# Designing a three-helix binder against a restriction endonuclease subunit S

The target is restriction endonuclease subunit S from *Campylobacter*, possibly one domain of it. The binder is a 63-residue minibinder with three helices. All structures and outcomes here are computed, not measured, so whether any design really binds is unknown.

Target sequence: MDSEFLSSFNKTIKEYALSNPIFKLSIGKRVLNNELLENGQIPVYSANVLEVFGFVNKEILQDYDNDSVLWGIDGDWMVGFIPKNKKFYPTDHCGVLRVDDTKINAKYISFILNEAGKKQGFSRKLRASIDRIKALRVKLPSLEFQDQIADITDKIEKKSMNIK

Starting design: MSRRRRREEQREIEEAFREALRAARRAEGPERERALRLLERILASGEDPEEDIEELERILRRS

Modelled complex:
């Protein structure tokens, strides 16, 4: 495989801005400190989307029928993933990206978003605001190819962490 | 250039890329992860992917 082949590949795959309505983007809502419950049932995610911030017993999402990709609006750039049918509460420091899973693999998008944010330089000095996320462009190959990328990436991450 | 011809080219390119991806899976340690991250960075569109493409090709030639 040579560089002309991969350059041709890169040129032929269509790009989409995350502002395209095929992507559903939203931001959560502020949670007051006195709303956090030590024994709450619904995990709260804030800017550090890789760790639970706290717990509540209230909801702001309309449903949980979709996988959700989370991004941290402030701080170090981080992308998280919540499988469908798991409840969670995003704060106003946590963005939520959802997709139509008949066309887009949500796990694939989580890995691509992570790399796109690194390239954009999101950090403590450059907030990953929803408008900046909407301006990012990503390539959408066939769903079958997205599935293969997601599967391989997930397996490699589990093996690297020595987690099953 | 017709839409049918473009779809055929895309399918052929995706198949060749899948073969390259299978070869990268056989690699062990950091080379496999680096190949995958380079591919993901190329798919996360942005300016000037040529350096990432060249590095990915170097890794795949060794596998």
């Amino acid at each position: 495989m040579d560089s002309e082949f991969l350059s041709s590949f890169n040129k032929t795959i269509k790009e989409y801005a995350l502002s395209n309505p095929i992507f559903k983007l939203s931001i959560g809502k502020r949670v007051l400190n006195n709303e956090l419950l030590e024994n709450g049932q619904i995990p709260v995610y804030s800017a550090n989307v890789l760790e639970v911030f706290g717990f509540v017993n209230k909801e702001i999402l309309q449903d949980y029928d979709n996988d959700s990709v989370l991004w941290g609006i402030d701080g170090d750039w981080m992308v998280g993933f919540i499988p469908k049918n798991k409840k969670f509460y995003p704060t106003d420091h946590c963005g939520v990206l959802r997709v139509d899973d008949t066309k887009i693999n949500a796990k694939y998008i989580s890995f691509i978003l992570n790399e796109a944010g690194k390239k954009q330089g999101f950090s403590r000095k450059l907030r990953a605001s929803i408008d900046r996320i909407k301006a990012l462009r990503v390539k959408l190959p066939s769903l079958e190819f997205q599935d293969q990328i997601a599967d391989i990436t997930d397996k490699i991450e589990k093996k690297s962490m020595n987690i099953k | 250039m017709s839409r049918r011809r473009r779809r055929e080219e895309q399918r052929e390119i995706e198949e060749a890329f899948r073969e390259a991806l299978r070869a990268a899976r056989r690699a062990e340690g950091p080379e496999r992860e680096r190949a995958l991250r380079l591919l993901e960075r190329i798919l996360a569109s942005g300016e000037d992917p040529e350096e990432d493409i060249e590095e990915l090709e170097r890794i795949l030639r060794r596998s």

In the starting model, helix 1 of the binder lays Ile13 and Phe17 against a greasy target patch that includes Phe5, Leu6, Phe9 and Phe145. Helix 2 runs along two target segments: Leu36 and Leu39 meet Ile152 and Ile149, while Leu43 and Ala44 reach Ile112. Helix 3 adds Ile53 and Leu56 against the target's Leu6. Polar contacts surround this core, such as binder Arg37 with target Glu157. Each round changes the running best, which is replaced only by a better predicted binder.

## 1. L21E/E33F/I53M/E57D

In the starting design, Leu21 lies against the target's Ile152, and Glu33 touches Ile156 and hydrogen-bonds to Ser160. On helix 3, Ile53 sits on Leu6 and Asn10, while Glu57 hydrogen-bonds to the backbone of Ser3. The four mutations together give a poorer predicted binder, so the starting design stays. Glu21 now rests on Gln148 and Phe33 keeps Ile156, but Met53 and Asp57 hold nothing on the target, and Leu56 and Leu60 lose their contacts too. The likely reason is this loosening of helix 3, though no single mutation can be blamed.

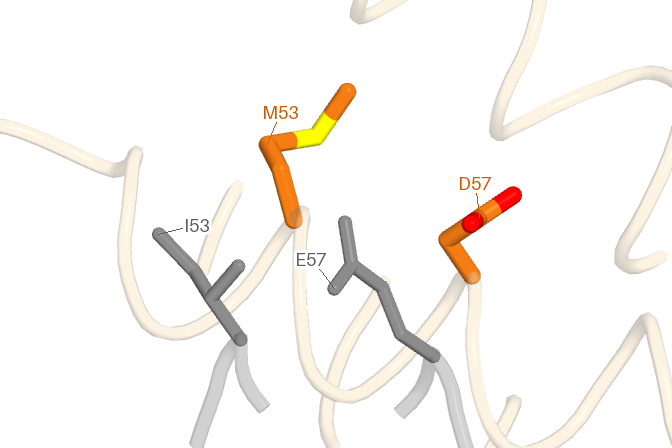
E57D and I53M, old side chains gray and new ones orange, with the old binder laid onto the new pose and no target residue close enough to draw. These views use one predicted model apiece and draw its polar contacts as dashes; the description keeps to bonds found in a majority of the models.

## 2. E14N/F17W/E33Q/S45E

Glu14 hydrogen-bonds to Ser142 of the target, Phe17 sits on Leu6 and Phe145, and Glu33 touches Ile156 and Ser160. In the loop after helix 2, Ser45 hydrogen-bonds to the target's Glu15 and Lys139. This combination is predicted to impair binding severely and is dropped. The model offers no trustworthy pose, so new contacts can't be read. One possible factor is S45E, which puts a negative charge where Ser45 had met the target's Glu15.

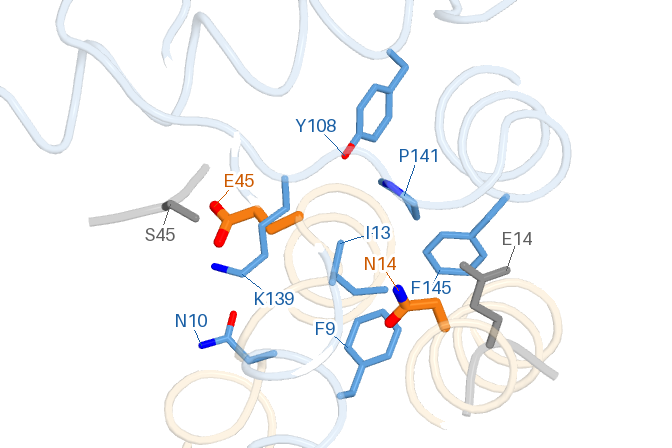
S45E and E14N, with the variant laid onto the earlier design's pose, near target residues including Phe9, Lys139 and Phe145.

## 3. R37Q/R41E/S45G

Arg37 forms a salt bridge with the target's Glu157, Arg41 lies along Lys119, and Ser45 makes the polar contacts described above. With all three mutations, the design is a poorer predicted binder, and the running best is unchanged. Gln37 only grazes Glu115, and Glu41 lands beside that same acidic residue. Gly45 keeps a backbone hydrogen bond to Lys119. The lost salt bridge and the new like-charge pairing probably both count against the variant.

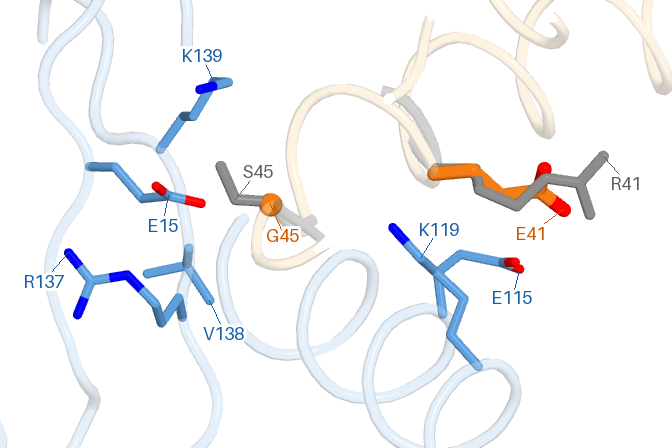
S45G and R41E, near target residues including Glu15, Glu115 and Lys119.

## 4. F17L/R25K/R32K/E40L

Phe17 covers Leu6 and Phe145, Arg25 scarcely meets Ile152, and Arg32 lies on Ile156 with the like-charged Lys159 nearby. Glu40 touches Ile112 and hydrogen-bonds to Thr153, but sits close to the target's Glu115. The set of four is a better predicted binder and becomes the running best. Leu40 now covers Phe111, Ile112 and the side of Glu115; Leu17 meets Phe9, Pro141 and Phe145; Lys25 settles on Ile152. Removing the Glu40–Glu115 repulsion in favor of nonpolar contact is a plausible reason, but the mutations were not separated.

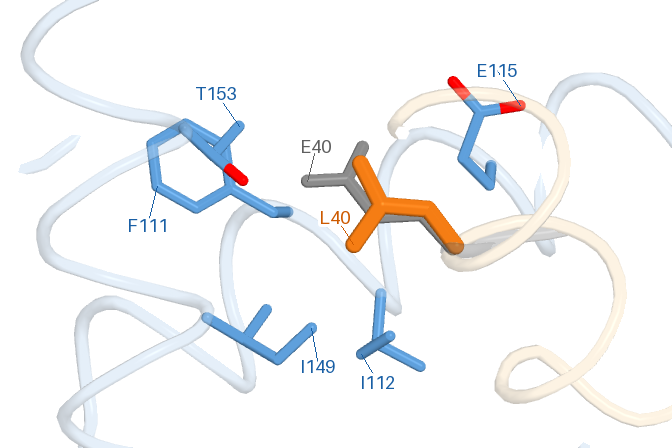
E40L, with target residues Phe111, Ile112, Glu115, Ile149 and Thr153.

## 5. L36Y/L39V/A44M/I53F

Leu36 and Leu39 rest on the target's Ile152 and Ile149. Ala44 fits against Ile112, Glu115 and Ala116, and Ile53 meets Leu6 and Asn10. Replacing all four makes a much poorer predicted binder, and the running best stands. No reliable pose emerges to show the new contacts. Changing the size of four buried side chains at once may spoil the fit, but which change matters most is unclear.

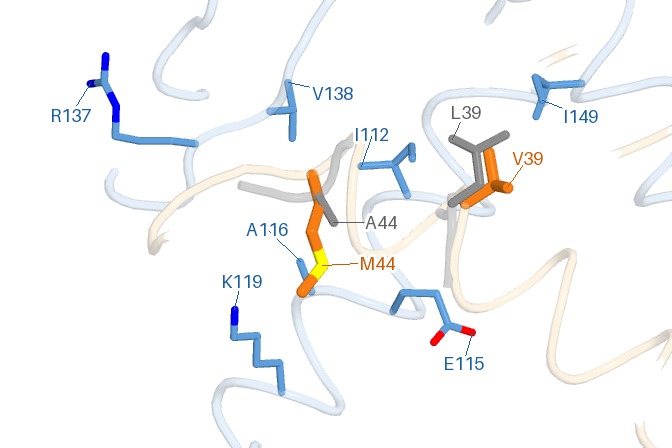
A44M and L39V, near target residues including Ile112, Ala116 and Ile149.

## 6. E19Q/E33W/L39Y

Here Glu19 just brushes the target's Met1, Glu33 lies on Ile156, and Leu39 on Ile149. The triple mutant is predicted to bind far less well, so it is not kept. Its pose is too uncertain to interpret. The bulk and polar hydroxyl of Tyr39 may suit the Ile149 contact poorly, but E33W could equally be at fault.

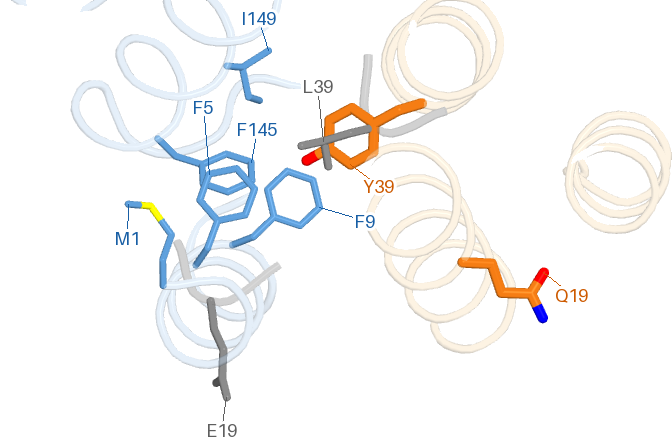
L39Y and E19Q, near target residues including Met1, Phe145 and Ile149.

## 7. A16L/E33F/L43R

Ala16 touches the target's Phe5, Glu33 touches Ile156, and Leu43 sits on Ile112 and Lys139 while its backbone hydrogen-bonds to that of Lys139. Together the mutations are predicted to impair binding badly, and the running best is retained. Again there is no dependable pose. L43R is a reasonable suspect, since it places a positive charge beside Lys139 and gives up a nonpolar side chain.

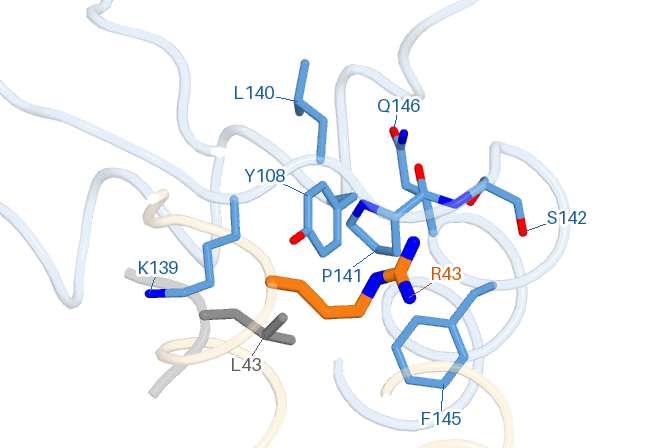
L43R, with the variant laid onto the earlier design's pose, near target residues including Tyr108, Lys139 and Phe145.

## 8. R18Y

Arg18, on helix 1, forms a salt bridge with the target's Glu144. Changing it alone to Tyr leaves predicted binding about level, and the running best is kept. Tyr18 lies instead on Phe145 and Gln148. Aromatic contact seems to make up for the lost charge pair.

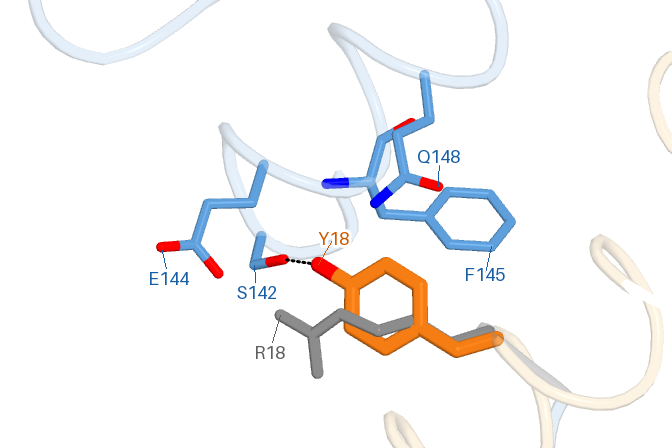
R18Y, with target residues Ser142, Glu144, Phe145 and Gln148.

## 9. L39N

Leu39, in the middle of helix 2, rests against the target's Ile149. This single mutation yields a far poorer predicted binder and is discarded. The model no longer settles on a credible pose. Since nothing else changed, the loss belongs to Asn39, presumably because a polar amide replaces a nonpolar side chain facing Ile149.

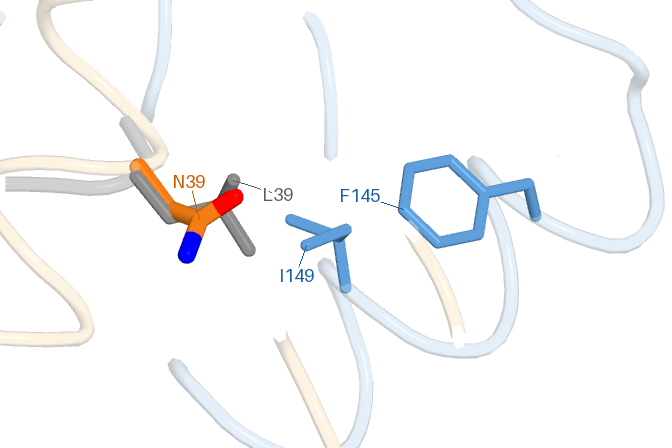
L39N, with target residues Phe145 and Ile149.

## 10. A16L

Ala16 touches the target's Phe5. On its own, A16L makes no real difference to predicted binding, so the running best stays. Leu16 finds no lasting contact on the target, and the Phe5 contact appears to be dispensable. The result also suggests that A16L alone does not account for the collapse in round 7.

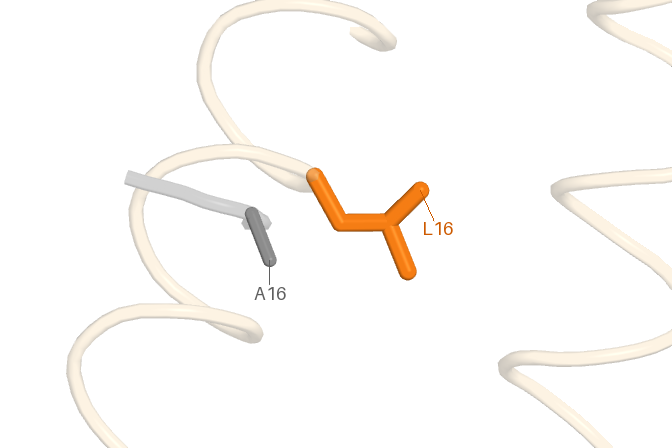
A16L, with the old binder laid onto the new pose and no target residue close enough to draw.

## 11. A24L

Ala24, in the loop between helices 1 and 2, has no steady partner on the target. Changing it to Leu is predicted to improve binding, and the variant becomes the running best. Leu24 reaches the target's Ile152, a nonpolar contact that likely helps. Elsewhere, Arg37 gains a salt bridge with Glu115, and Leu56 meets Leu6 again.

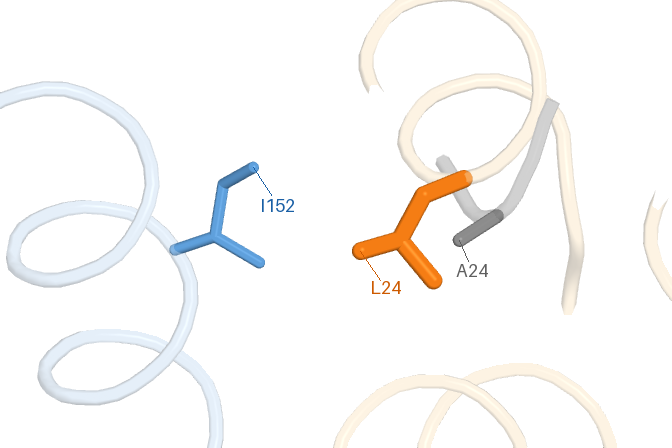
A24L, with target residue Ile152.

## 12. I53F/E54D/R61I

Ile53 touches the target's Leu6 and Asn10, Glu54 faces no target residue, and Arg61 only skims Asp2. The trio is a poorer predicted binder, and the running best holds. Phe53 keeps both of Ile53's contacts, Asp54 makes none, and Ile61 merely grazes Met1. The Arg37–Glu115 salt bridge disappears, which may contribute, but the contacts do not fully explain the drop.

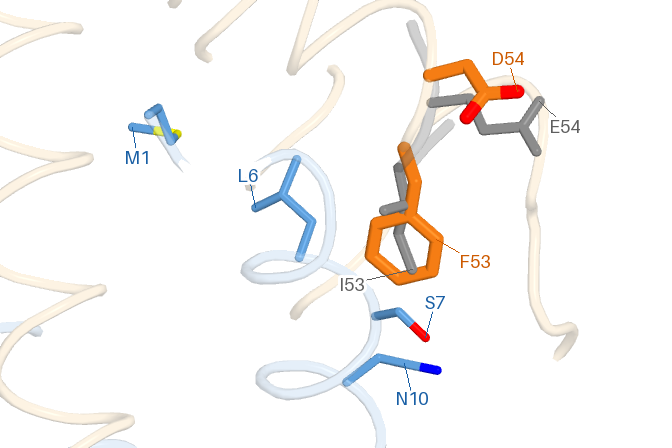
I53F and E54D, with target residues Met1, Leu6, Ser7 and Asn10.

## 13. L40M/S45I/E50R/E57L

Leu40 covers Phe111, Ile112 and Glu115 of the target. Ser45 hydrogen-bonds to Glu15 and Lys139, Glu50 touches nothing, and Glu57 lies on Ser3 and Leu6. Combined, the mutations make a much poorer predicted binder, which is set aside. Met40 loses Glu115 and Leu57 loses its contacts, although Ile45 touches more of the strand than Ser45 did. Arg37 also drops its salt bridge with Glu115. Trading Ser45's polar contacts for nonpolar ones may cost more than it gains, but the mutations cannot be told apart.

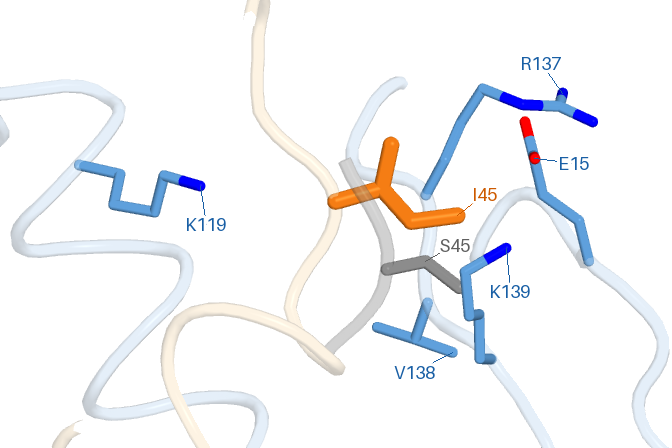
S45I, near target residues including Glu15, Arg137 and Lys139.

## 14. I13M/L39I/S45G/I59T

Ile13 sits on the target's Thr12, Leu39 on Ile149, and Ser45 holds Glu15 and Lys139, while Ile59 has no target contact. Predicted binding comes out about even, and the running best is not replaced. Met13 reaches the target's Thr12 and Ile13, Ile39 only lightly meets Ile149, and Gly45 keeps its backbone hydrogen bond to Lys119. Gly46 gains one to Glu15, which may offset the lost serine side chain.

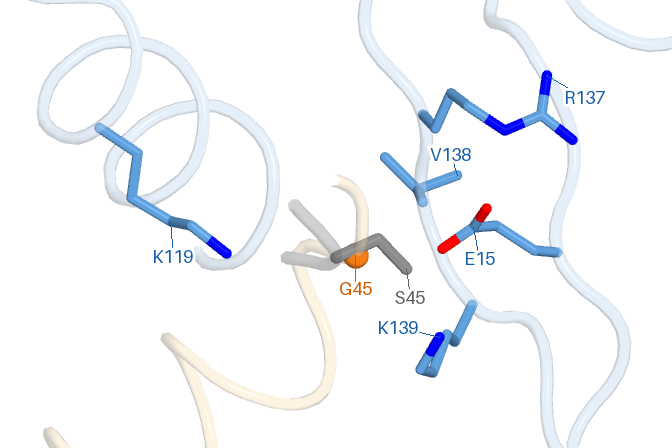
S45G, near target residues including Glu15, Lys119 and Lys139.

## 15. A16I/R41M/A44E

Ala16 touches the target's Phe5, the backbone of Arg41 hydrogen-bonds to Lys119, and Ala44 nestles against Glu115 and Ala116. This set is predicted to weaken binding greatly and goes no further. Ile16 keeps Phe5, Met41 hardly meets Glu115, and Glu44 forms a salt bridge with Lys119. Even so, Leu43 loses Ile112 and Ile53 loses Asn10. The larger, charged Glu44 may disturb the packing around it.

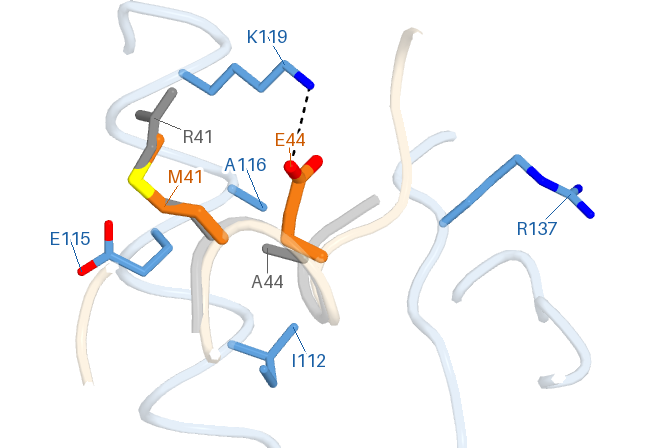
A44E and R41M, near target residues including Glu115, Ala116 and Lys119.

## 16. K32W/I42W/E57Q

Lys32 lies on the target's Ile156, the backbone of Ile42 hydrogen-bonds to Lys139, and Glu57 touches Ser3 and Leu6. The triple mutant is a poorer predicted binder, leaving the running best in place. Trp42 gains Phe9, Ile13 and Lys139 of the target, but Trp32 and Gln57 have no steady contacts. The whole pose shifts, and Leu39 and Ile53 lose their partners. Bulky Trp42 may force that shift, though this is not isolated.

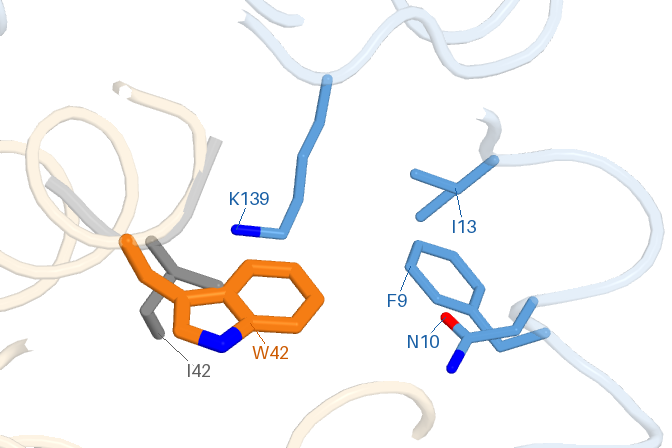
I42W, with target residues Phe9, Asn10, Ile13 and Lys139.

## 17. L43M

Leu43 meets Phe9, Tyr108, Ile112 and Lys139 of the target, and its backbone pairs with that of Lys139. Swapping it for Met is predicted to leave binding essentially unchanged, and the running best remains. Met43 gives up Tyr108 but keeps the rest, including the backbone hydrogen bond. Both side chains are flexible and nonpolar, which probably explains the tie.

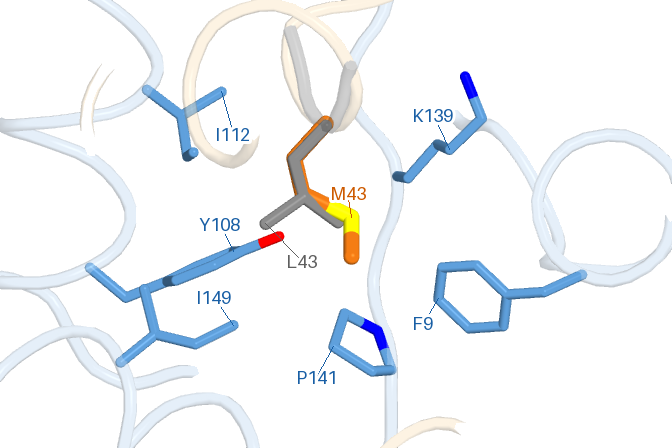
L43M, near target residues including Phe9, Tyr108 and Ile112.

## 18. R18A/L24R/S45G

Arg18 pairs with the target's Glu144 and touches Phe145, Leu24 lies on Ile152, and Ser45 makes its polar contacts with Glu15 and Lys139. The three mutations together make a better predicted binder, which becomes the running best. Ala18 rests on Phe145 and Gln148, Arg24 has no steady contact, and Gly45 keeps the backbone hydrogen bond to Lys119. Gln10 and Glu14 now reach Phe9, and Ile13 reaches Phe5. Closer contact along helix 1 may be the reason, but the contacts don't show which mutation brings it about.

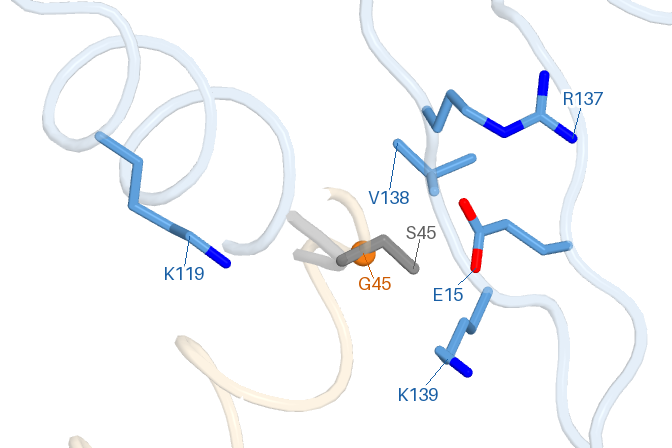
S45G, near target residues including Glu15, Lys119 and Arg137.

## The final design

The design from round 18 is the overall best, and a far better predicted binder than the starting one. It carries F17L, R18A, A24R, R25K, R32K, E40L and S45G.

Final design: MSRRRRREEQREIEEALAEALRARKRAEGPEKERALRLLLRILAGGEDPEEDIEELERILRRS

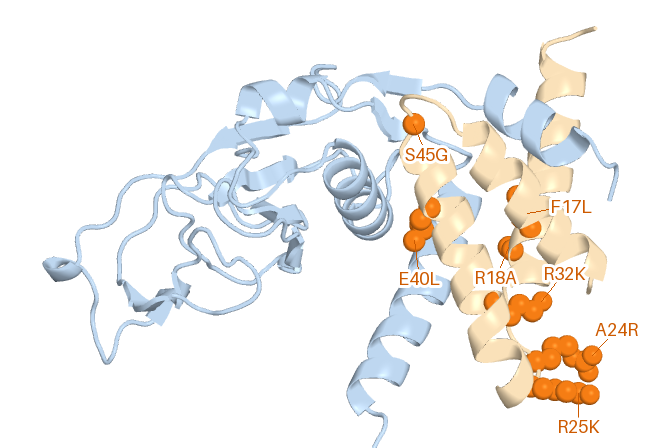
The whole final complex, with the target pale blue, the binder pale orange, and the side chains that differ from the start shown as orange spheres.

## What this target wants from a binder

The predictions favor a nonpolar ridge along helix 2. Position 39, facing the target's Ile149 and Phe145, gives the clearest lesson: Asn alone is ruinous, while Ile is tolerated within a set that breaks even. Position 43 accepts Leu or Met; Arg appears only in a failed set. Leu40 suits Phe111 and arrived with a better set, though it was never tested alone. Position 44 seems to want a small residue, since Met and Glu both came with large losses.

On helix 1, Leu17 fits among Phe5, Leu6, Phe9 and Phe145, and Glu14 hydrogen-bonds to Ser142. Positions 16 and 18 are forgiving: Leu16 and Tyr18 each change little alone. On helix 3, Ile53 and Glu57 are best left as they are, because every set that altered either one did worse, although neither was tested alone.

Around the edge, charge should complement the target: Arg37 pairs with Glu157, and acidic side chains near Glu115 or Glu15 look risky. The loops are less clear. Leu24 helps over Ala, yet Arg24 belongs to the best design. Gly45 appears in poorer, even and better sets, whereas Glu45 and Ile45 appear only in much poorer ones.